Student: The target is the ParE toxin of a type II toxin-antitoxin system, parDE, from Bacillota: MRIEISRQAEKDLAKIEMPIRKRIIKELLDLENSLAGKDIKKLKGEIDRWRLRVGDYHIIMTIDQDKVIILVLHIGHRREIYR

The starting nanobody is: QVQLQESGGGLVMTGGSLRLSCAVSGRGISFYIIAWFRQAPGKEREFVSGMSWSSGTKYSADSVKDRFTISRDKTKNTVYLQMNSLKPEDTAVYYCAALPLVYLGYYNPDGGYTYWGQGTQVTVSS

Backbone model:
């Protein structure tokens, strides 16, 4: 899988403290090899929306199986991202 | 890790144009900002223009924002700097550099850029 990062997700990363940001980026890099062992679930009521969890943060993404692309849409603390 | 190689430098007359290329290789290119810096003799290295590889968000120094354009070709893994209306003041060695997104928002002249090319000379004559 190839990872693409949206403009919004890039802005979100810039607001996150360095240690957590580093963990999130490492987890996303690992997705290029495999989804196995990752805390990923499909979001109910939405087409092609998936959540990866890293600590208290949720990464909202789309997964295009045909083009083998994961697009990261936004990243936020779990209490803030589900408004 | 990424590796960077610049090309396209040379001698050009004032008012002319030149396009620099930065070939990027390695893993995880989507997690970098690719930028151009320049350094003239006896001066500090300065930021010219940068672009997030994945998002395409662009940044340019005020001194060149109307004359220089950064772009990328994802199929060739290459970043370009189109330089128009060149002036003698633009004479410098131009470097391609990569900033890991993990360091985004940390400010200094080098901006946390971890990987650097060898540089390509641009000379603008009168």
């Amino acid at each position: 899988m190839r990872i693409e990062i949206s403009r919004q997700a890039e802005k979100d990363l810039a607001k996150i403290e360095m240690p957590i940001r580093k963990r999130i980026i490492k987890e996303l890099l690992d997705l290029e090899n495999s989804l196995a062992g990752k805390d990923i679930k499909k979001l109910k009521g939405e087409i092609d929306r998936w959540r990866l969890r890293v600590g208290d943060y949720h990464i909202i993404m789309t997964i295009d199986q045909d083009k083998v692309i994961i697009l990261v849409l936004h990243i936020g603390h779990r209490r803030e991202i589900y408004r | 890790q990424v590796q960077l190689q610049e090309s396209g430098g040379g001698l050009v007359m004032t008012g002319g144009s030149l396009r620099l290329s930065c070939a990027v290789s390695g893993r995880g290119i989507s997690f970098y900002i690719i930028a151009w810096f320049r350094q003239a003799p006896g001066k500090e290295r300065e930021f010219v223009s940068g672009m997030s590889w994945s998002s395409g968000t662009k940044y340019s120094a005020d001194s060149v924002k109307d004359r220089f354009t950064i772009s990328r070709d994802k199929t060739k893994n290459t970043v370009y700097l189109q330089m128009n209306s060149l002036k003698p003041e633009d004479t410098a060695v131009y470097y391609c550099a990569a900033l890991p997104l993990v360091y985004l928002g940390y400010y200094n002249p080098d901006g946390g850029y971890t990987y650097w090319g060898q540089g390509t000379q641009v000379t603008v004559s009168s």

How does it sit?

Tutor: All structures and outcomes here are computed, not measured. Numbering runs sequentially along each chain, without an antibody scheme.

In the binder's CDR1, F31 rests in a hydrophobic patch of target I3, I5, I25, L28 and L29, while R27 and S30 hydrogen-bond to the target's backbone. In CDR2, S54 bonds to the backbone of target I5, and S52 and S55 to target E10. Framework K74 forms a salt bridge with target E4. CDR3 covers the target's helical residues E10, A14, M18, R21 and K22.

Student: With that as the parent sequence, what do F31->Q, Y103->F and L104->E do?

Tutor: This mutant ranks far worse and cannot be placed reliably. Binder F31 and L104 had nonpolar partners, the patch and target A14, so polar replacements plausibly fit poorly, though the mutations cannot be judged separately.

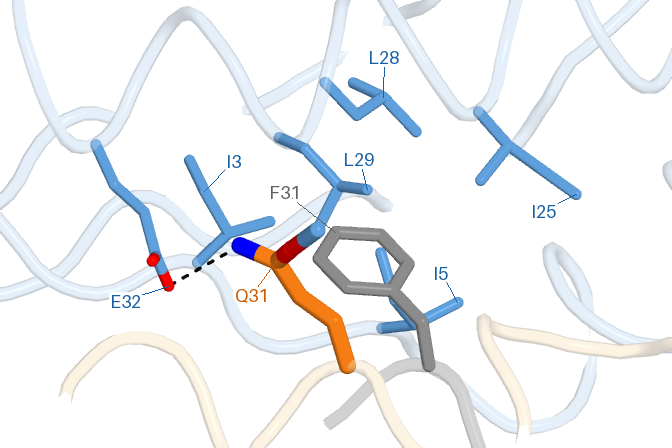
F31->Q beside target I3, I5, I25, L28 and L29, with the old side chain gray, the new orange and the target blue. Throughout, dashed lines are the polar contacts of just the one model drawn; the text counts only contacts that most of the models share.

Student: What about T57->A, Y103->M and L104->D?

Tutor: The predicted effect is negative. Binder L104 lay against target A14 and bonded through its backbone to R21, whereas aspartate finds no lasting partner. Target M18 is only grazed by the new methionine and loses binder Y106. Poorer hydrophobic coverage may explain it.

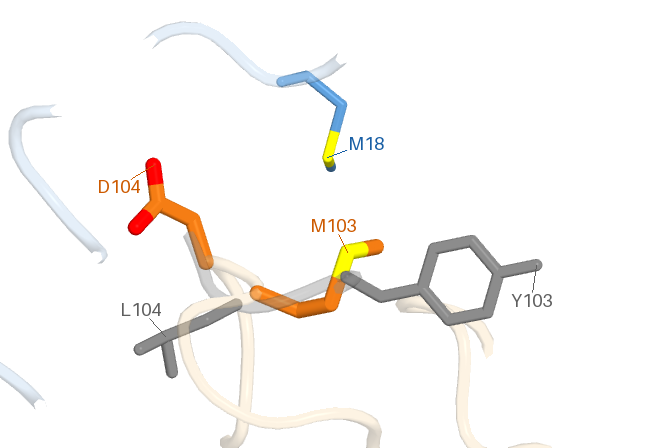
L104->D and Y103->M near target M18, with the old binder superimposed on the new pose.

Student: And R27->Y, F31->I and S52->G?

Tutor: They are predicted to be very harmful, and the binder's placement becomes uncertain. All three original residues touched the target, at the L29 backbone, the patch and E10 respectively, so any could matter.

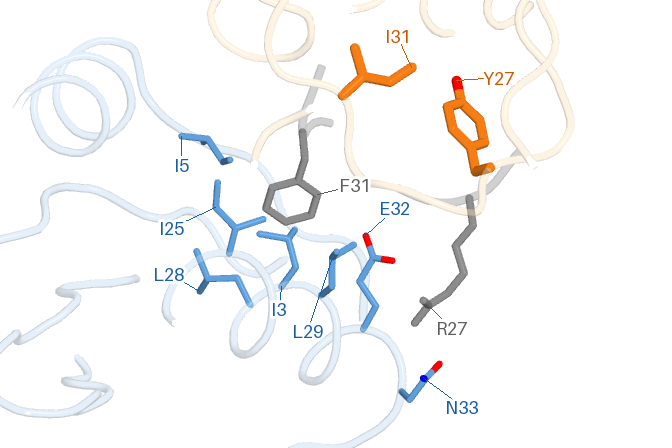
F31->I and R27->Y laid onto the earlier pose, near target I3, I5, L29 and E32.

Student: How do Y103->W, G105->N and P109->A fare?

Tutor: This mutant ranks better and becomes the parent sequence. Tryptophan keeps the contact with target M18, and asparagine reaches the backbone of target A14 with a hydrogen bond that glycine lacked. Binder Y59 gains a bond to target E10, while position 109 still has no stable partner. The added bonds may account for the gain.

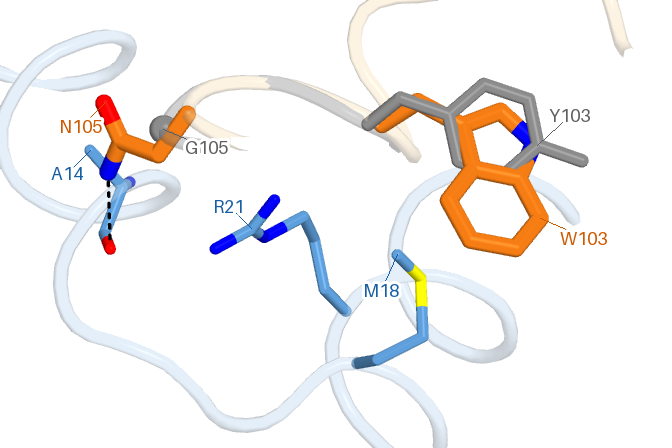
Y103->W and G105->N with target A14, M18 and R21.

Student: What happens with S55->R, T57->Y and V102->A?

Tutor: They are computed to be strongly unfavorable. Binder S55 bonded to target E10 and the I5 backbone, whereas arginine turns to target E4, S6 and L71. Tyrosine replaces a bond to target R7 with packing on R7 and E10. Alanine keeps target K22 but loses I25 and the bond to R21. The new contacts apparently cannot replace the old.

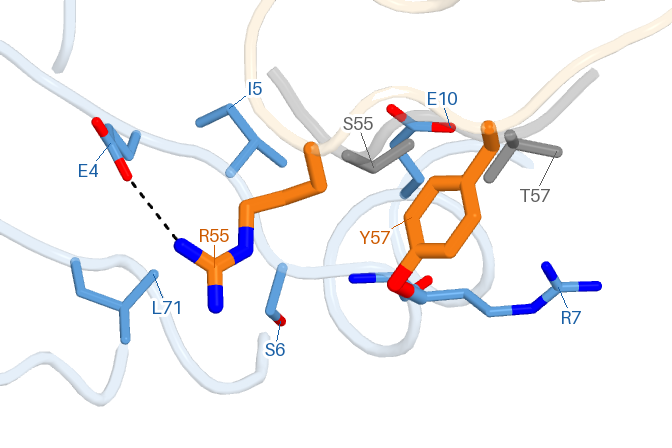
S55->R and T57->Y among target E4, S6, R7, E10 and L71.

Student: And S52->R alone?

Tutor: It ranks far worse. Serine's hydrogen bond to target E10 becomes a salt bridge, but binder Y59 loses its own bond to E10, and binder N105 lets go of target A14. The long side chain probably disturbs a closely fitted site despite its complementary charge.

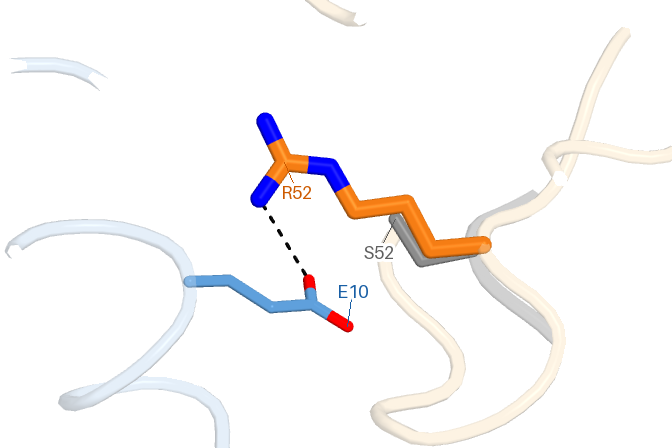
S52->R beside target E10.

Student: What of S55->H, V102->S and Y106->W?

Tutor: The predicted effect is strongly negative, with no dependable pose to inspect. Histidine might crowd the serine's site by target I5 and E10, and position 102 gives up nonpolar surface that met target K22 and I25. Tryptophan's effect near target M18 is unknown.

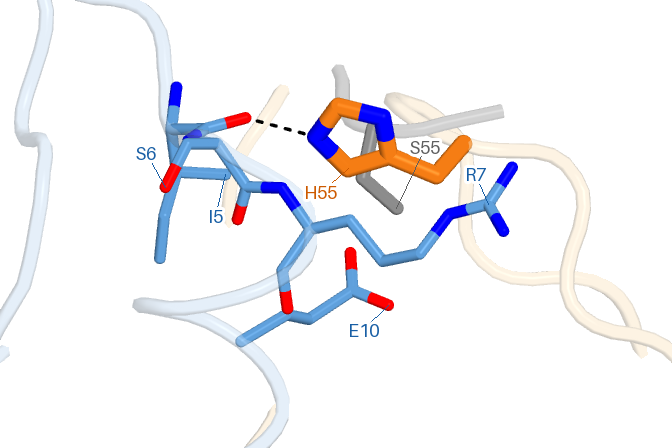
S55->H with target I5, S6, R7 and E10.

Student: How about F31->Y, S55->G and G56->T?

Tutor: This combination is predicted to be very damaging and yields no trustworthy placement. It adds a hydroxyl to the ring in the hydrophobic patch, removes one that bonded to target E10, and replaces a flexible glycine near target R7. Each could contribute.

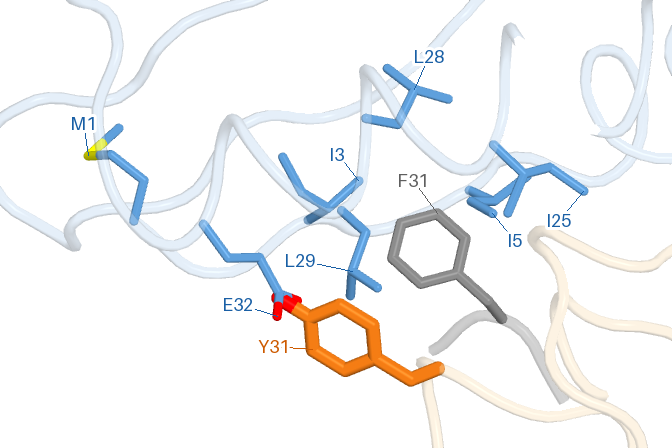
F31->Y laid onto the earlier pose, among target I3, I5, I25, L28, L29 and E32.

Student: What does N105->I do by itself?

Tutor: It is computed to be highly unfavorable, leaving the pose unresolved. Isoleucine's side chain cannot make asparagine's hydrogen bond to the backbone of target A14. Since the original glycine also lacked that bond yet had a defined pose, branched bulk may be an additional problem.

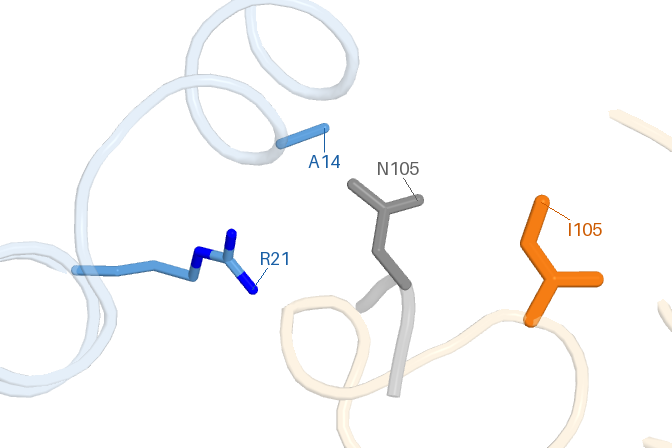
N105->I laid onto the earlier pose, near target A14 and R21.

Student: And S54->P?

Tutor: It is predicted to be tolerated, ranking about the same, so the parent sequence stays. Proline still sits against target I5 and bonds to it backbone to backbone, but loses serine's bond to target E4. Binder S30 switches its bond from target I3 to E32. These exchanges seem to balance.

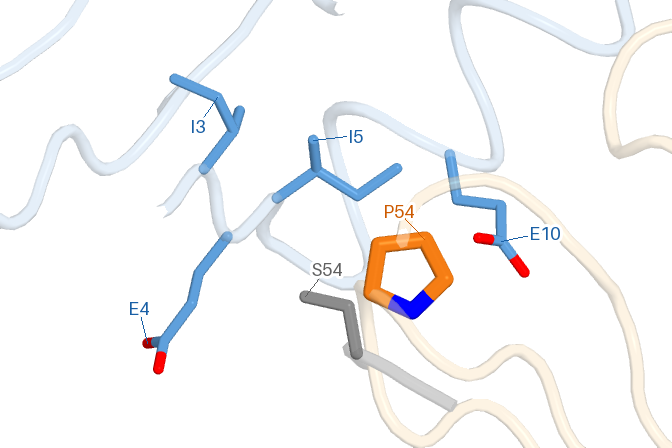
S54->P with target I3, E4, I5 and E10.

Student: What comes of T57->A, W103->Y and L104->I?

Tutor: They are predicted to be helpful, and all three are carried forward. Alanine gives up a bond to target R7, and tyrosine keeps target M18 covered. Isoleucine lacks leucine's backbone bond to target R21 but touches E10 as well as A14. Binder S55 also settles against E10, while F31 loses target I25. A snugger fit around E10 may outweigh the losses.

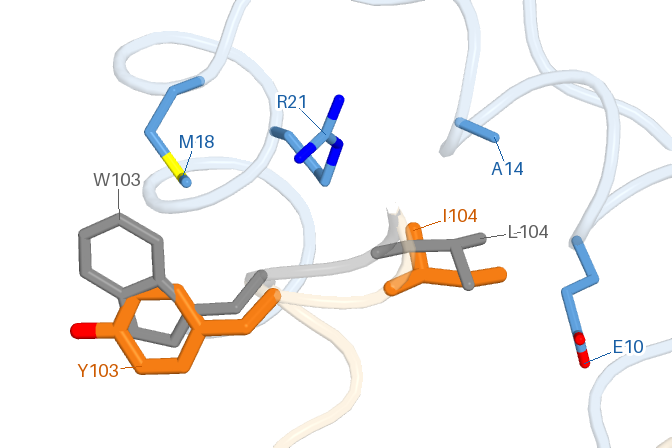
L104->I and W103->Y with target E10, A14, M18 and R21.

Student: How does G28->S compare?

Tutor: Its predicted effect is positive, and it joins the parent sequence. Glycine only brushed target E32, whereas serine hydrogen-bonds to it, and a small hydroxyl is a natural partner for a carboxylate. Binder V102 also gains packing against target R21.

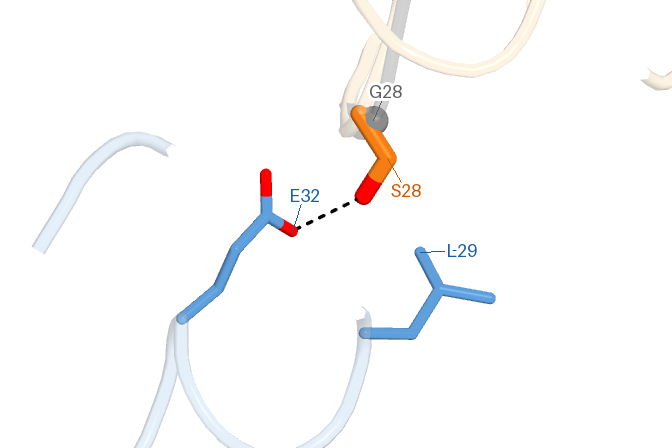
G28->S near target L29 and E32.

Student: What about S30->L, S55->E and Y59->R?

Tutor: This mutant ranks far worse. Leucine loses the bond to the backbone of target I3, glutamate loses those to target I5 and E10, and arginine drops tyrosine's bond to E10. Binder L101 shifts from target E10 to I25. Placing a carboxylate near the acidic E10 may add repulsion.

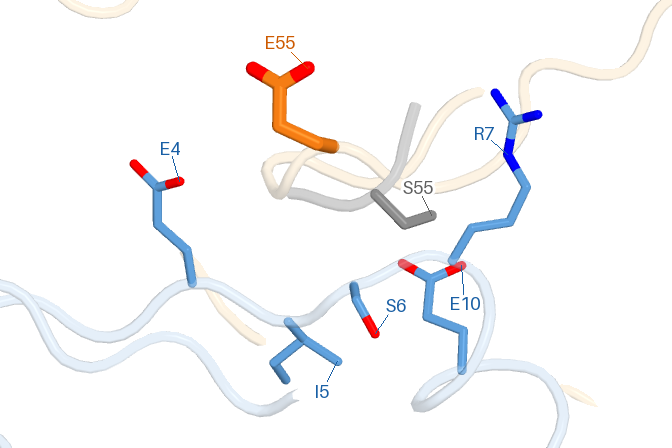
S55->E with target E4, I5, R7 and E10.

Student: And S30->N, Y59->R and N105->V?

Tutor: Together they are predicted to be very harmful. Asparagine preserves the bond to the backbone of target I3, but arginine again fails to engage target E10, and valine loses the bond to target A14. Those losses are the likelier causes.

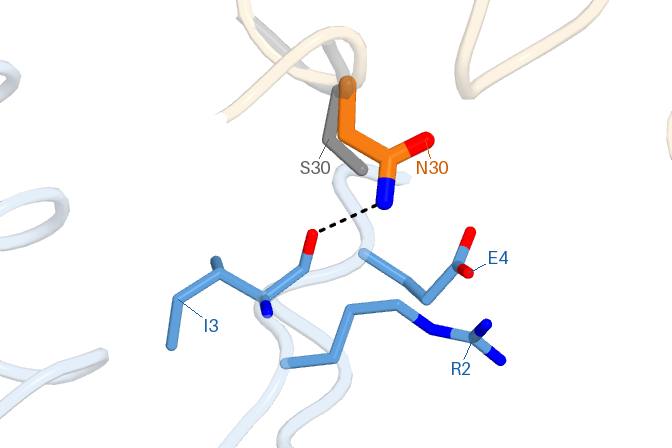
S30->N beside target R2, I3 and E4.

Student: What do F31->Y, S55->N and I104->V give?

Tutor: They are computed to be strongly unfavorable. Tyrosine stays in the patch, losing target I25 and bonding to E32, while binder S28 loses its own bond to E32. Asparagine still bonds to target I5 and E10, and valine keeps target A14 but not E10. So much survives that the contacts do not fully explain the size of the drop.

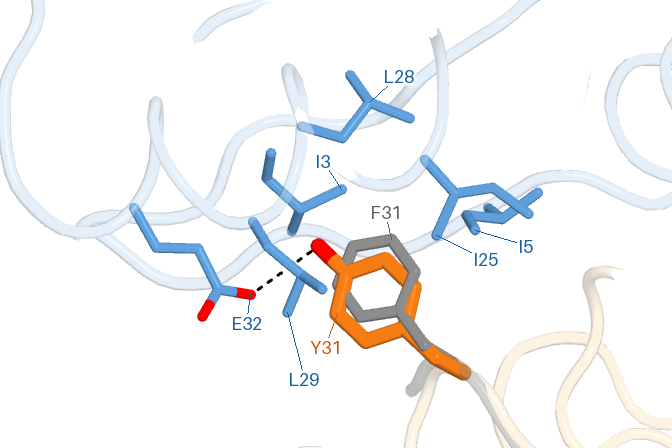
F31->Y among target I3, I5, I25, L28, L29 and E32.

Student: How do S54->F, I104->Y and N105->Y fare?

Tutor: They rank far worse, and no reliable pose emerges. The original residues fitted against target E4, I5, E10 and A14, where there may be too little room for aromatic rings.

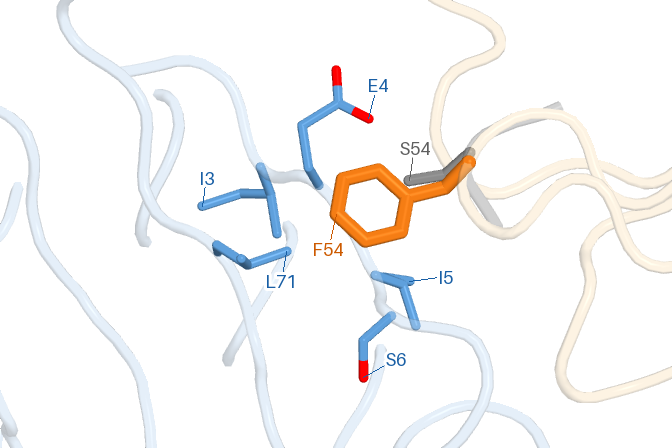
S54->F laid onto the earlier pose, near target E4, I5, S6 and L71.

Student: And S28->T, I104->G and A109->L?

Tutor: This mutant is predicted to be highly damaging. Threonine misses serine's bond to target E32, glycine has no side chain to lay against target E10 and A14, and binder S54 loses its bond to target E4. Position 109 still makes no lasting contact, which points toward the other two mutations.

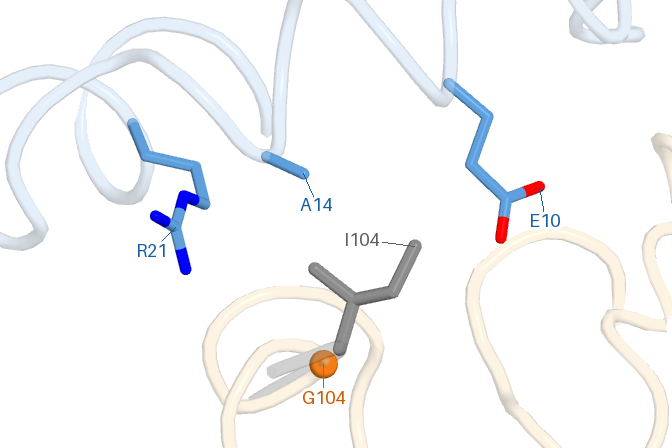
I104->G with target E10, A14 and R21.

Student: Which design ranks best overall?

Tutor: The one carrying G28->S, T57->A, L104->I, G105->N and P109->A, with position 103 back at tyrosine. It ranks far better than the start, and its interface is predicted with confidence: QVQLQESGGGLVMTGGSLRLSCAVSGRSISFYIIAWFRQAPGKEREFVSGMSWSSGAKYSADSVKDRFTISRDKTKNTVYLQMNSLKPEDTAVYYCAALPLVYINYYNADGGYTYWGQGTQVTVSS

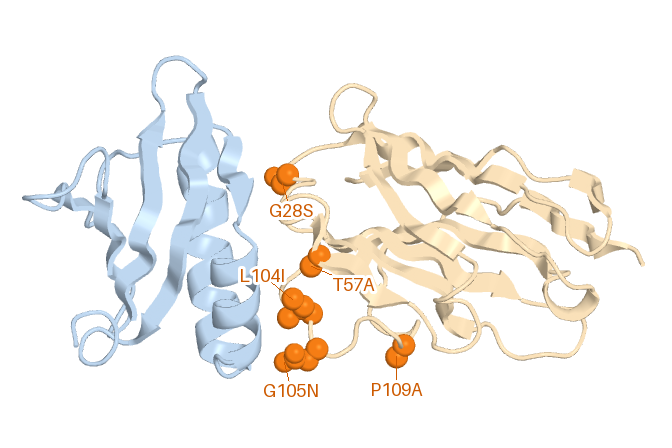
The whole final complex, with the target pale blue, the binder pale orange and side chains that differ from the start as orange spheres.

Student: What does this target want from a binder?

Tutor: The predictions favor hydrophobic contacts surrounded by compact hydrogen-bonding groups. Binder F31 fills the patch around target I5 and L28. In CDR3, they favor valine at 102 against target K22 and I25, an aromatic ring at 103 over target M18, and isoleucine at 104 against target E10 and A14.

On the polar side, they favor binder S52, S55 and Y59 offering hydroxyls to target E10, binder S28 bonding to target E32, and binder S30, S54 and N105 bonding to the target's backbone at I3, I5 and A14. Position 54 also accepts proline.

The clearest things to avoid are arginine at binder position 52 and isoleucine at 105, each judged alone. Less certainly, because those mutations come in groups, the predictions disfavor replacing F31 or S55, putting arginine at 59, shrinking 102, and making 104 acidic, smaller or aromatic.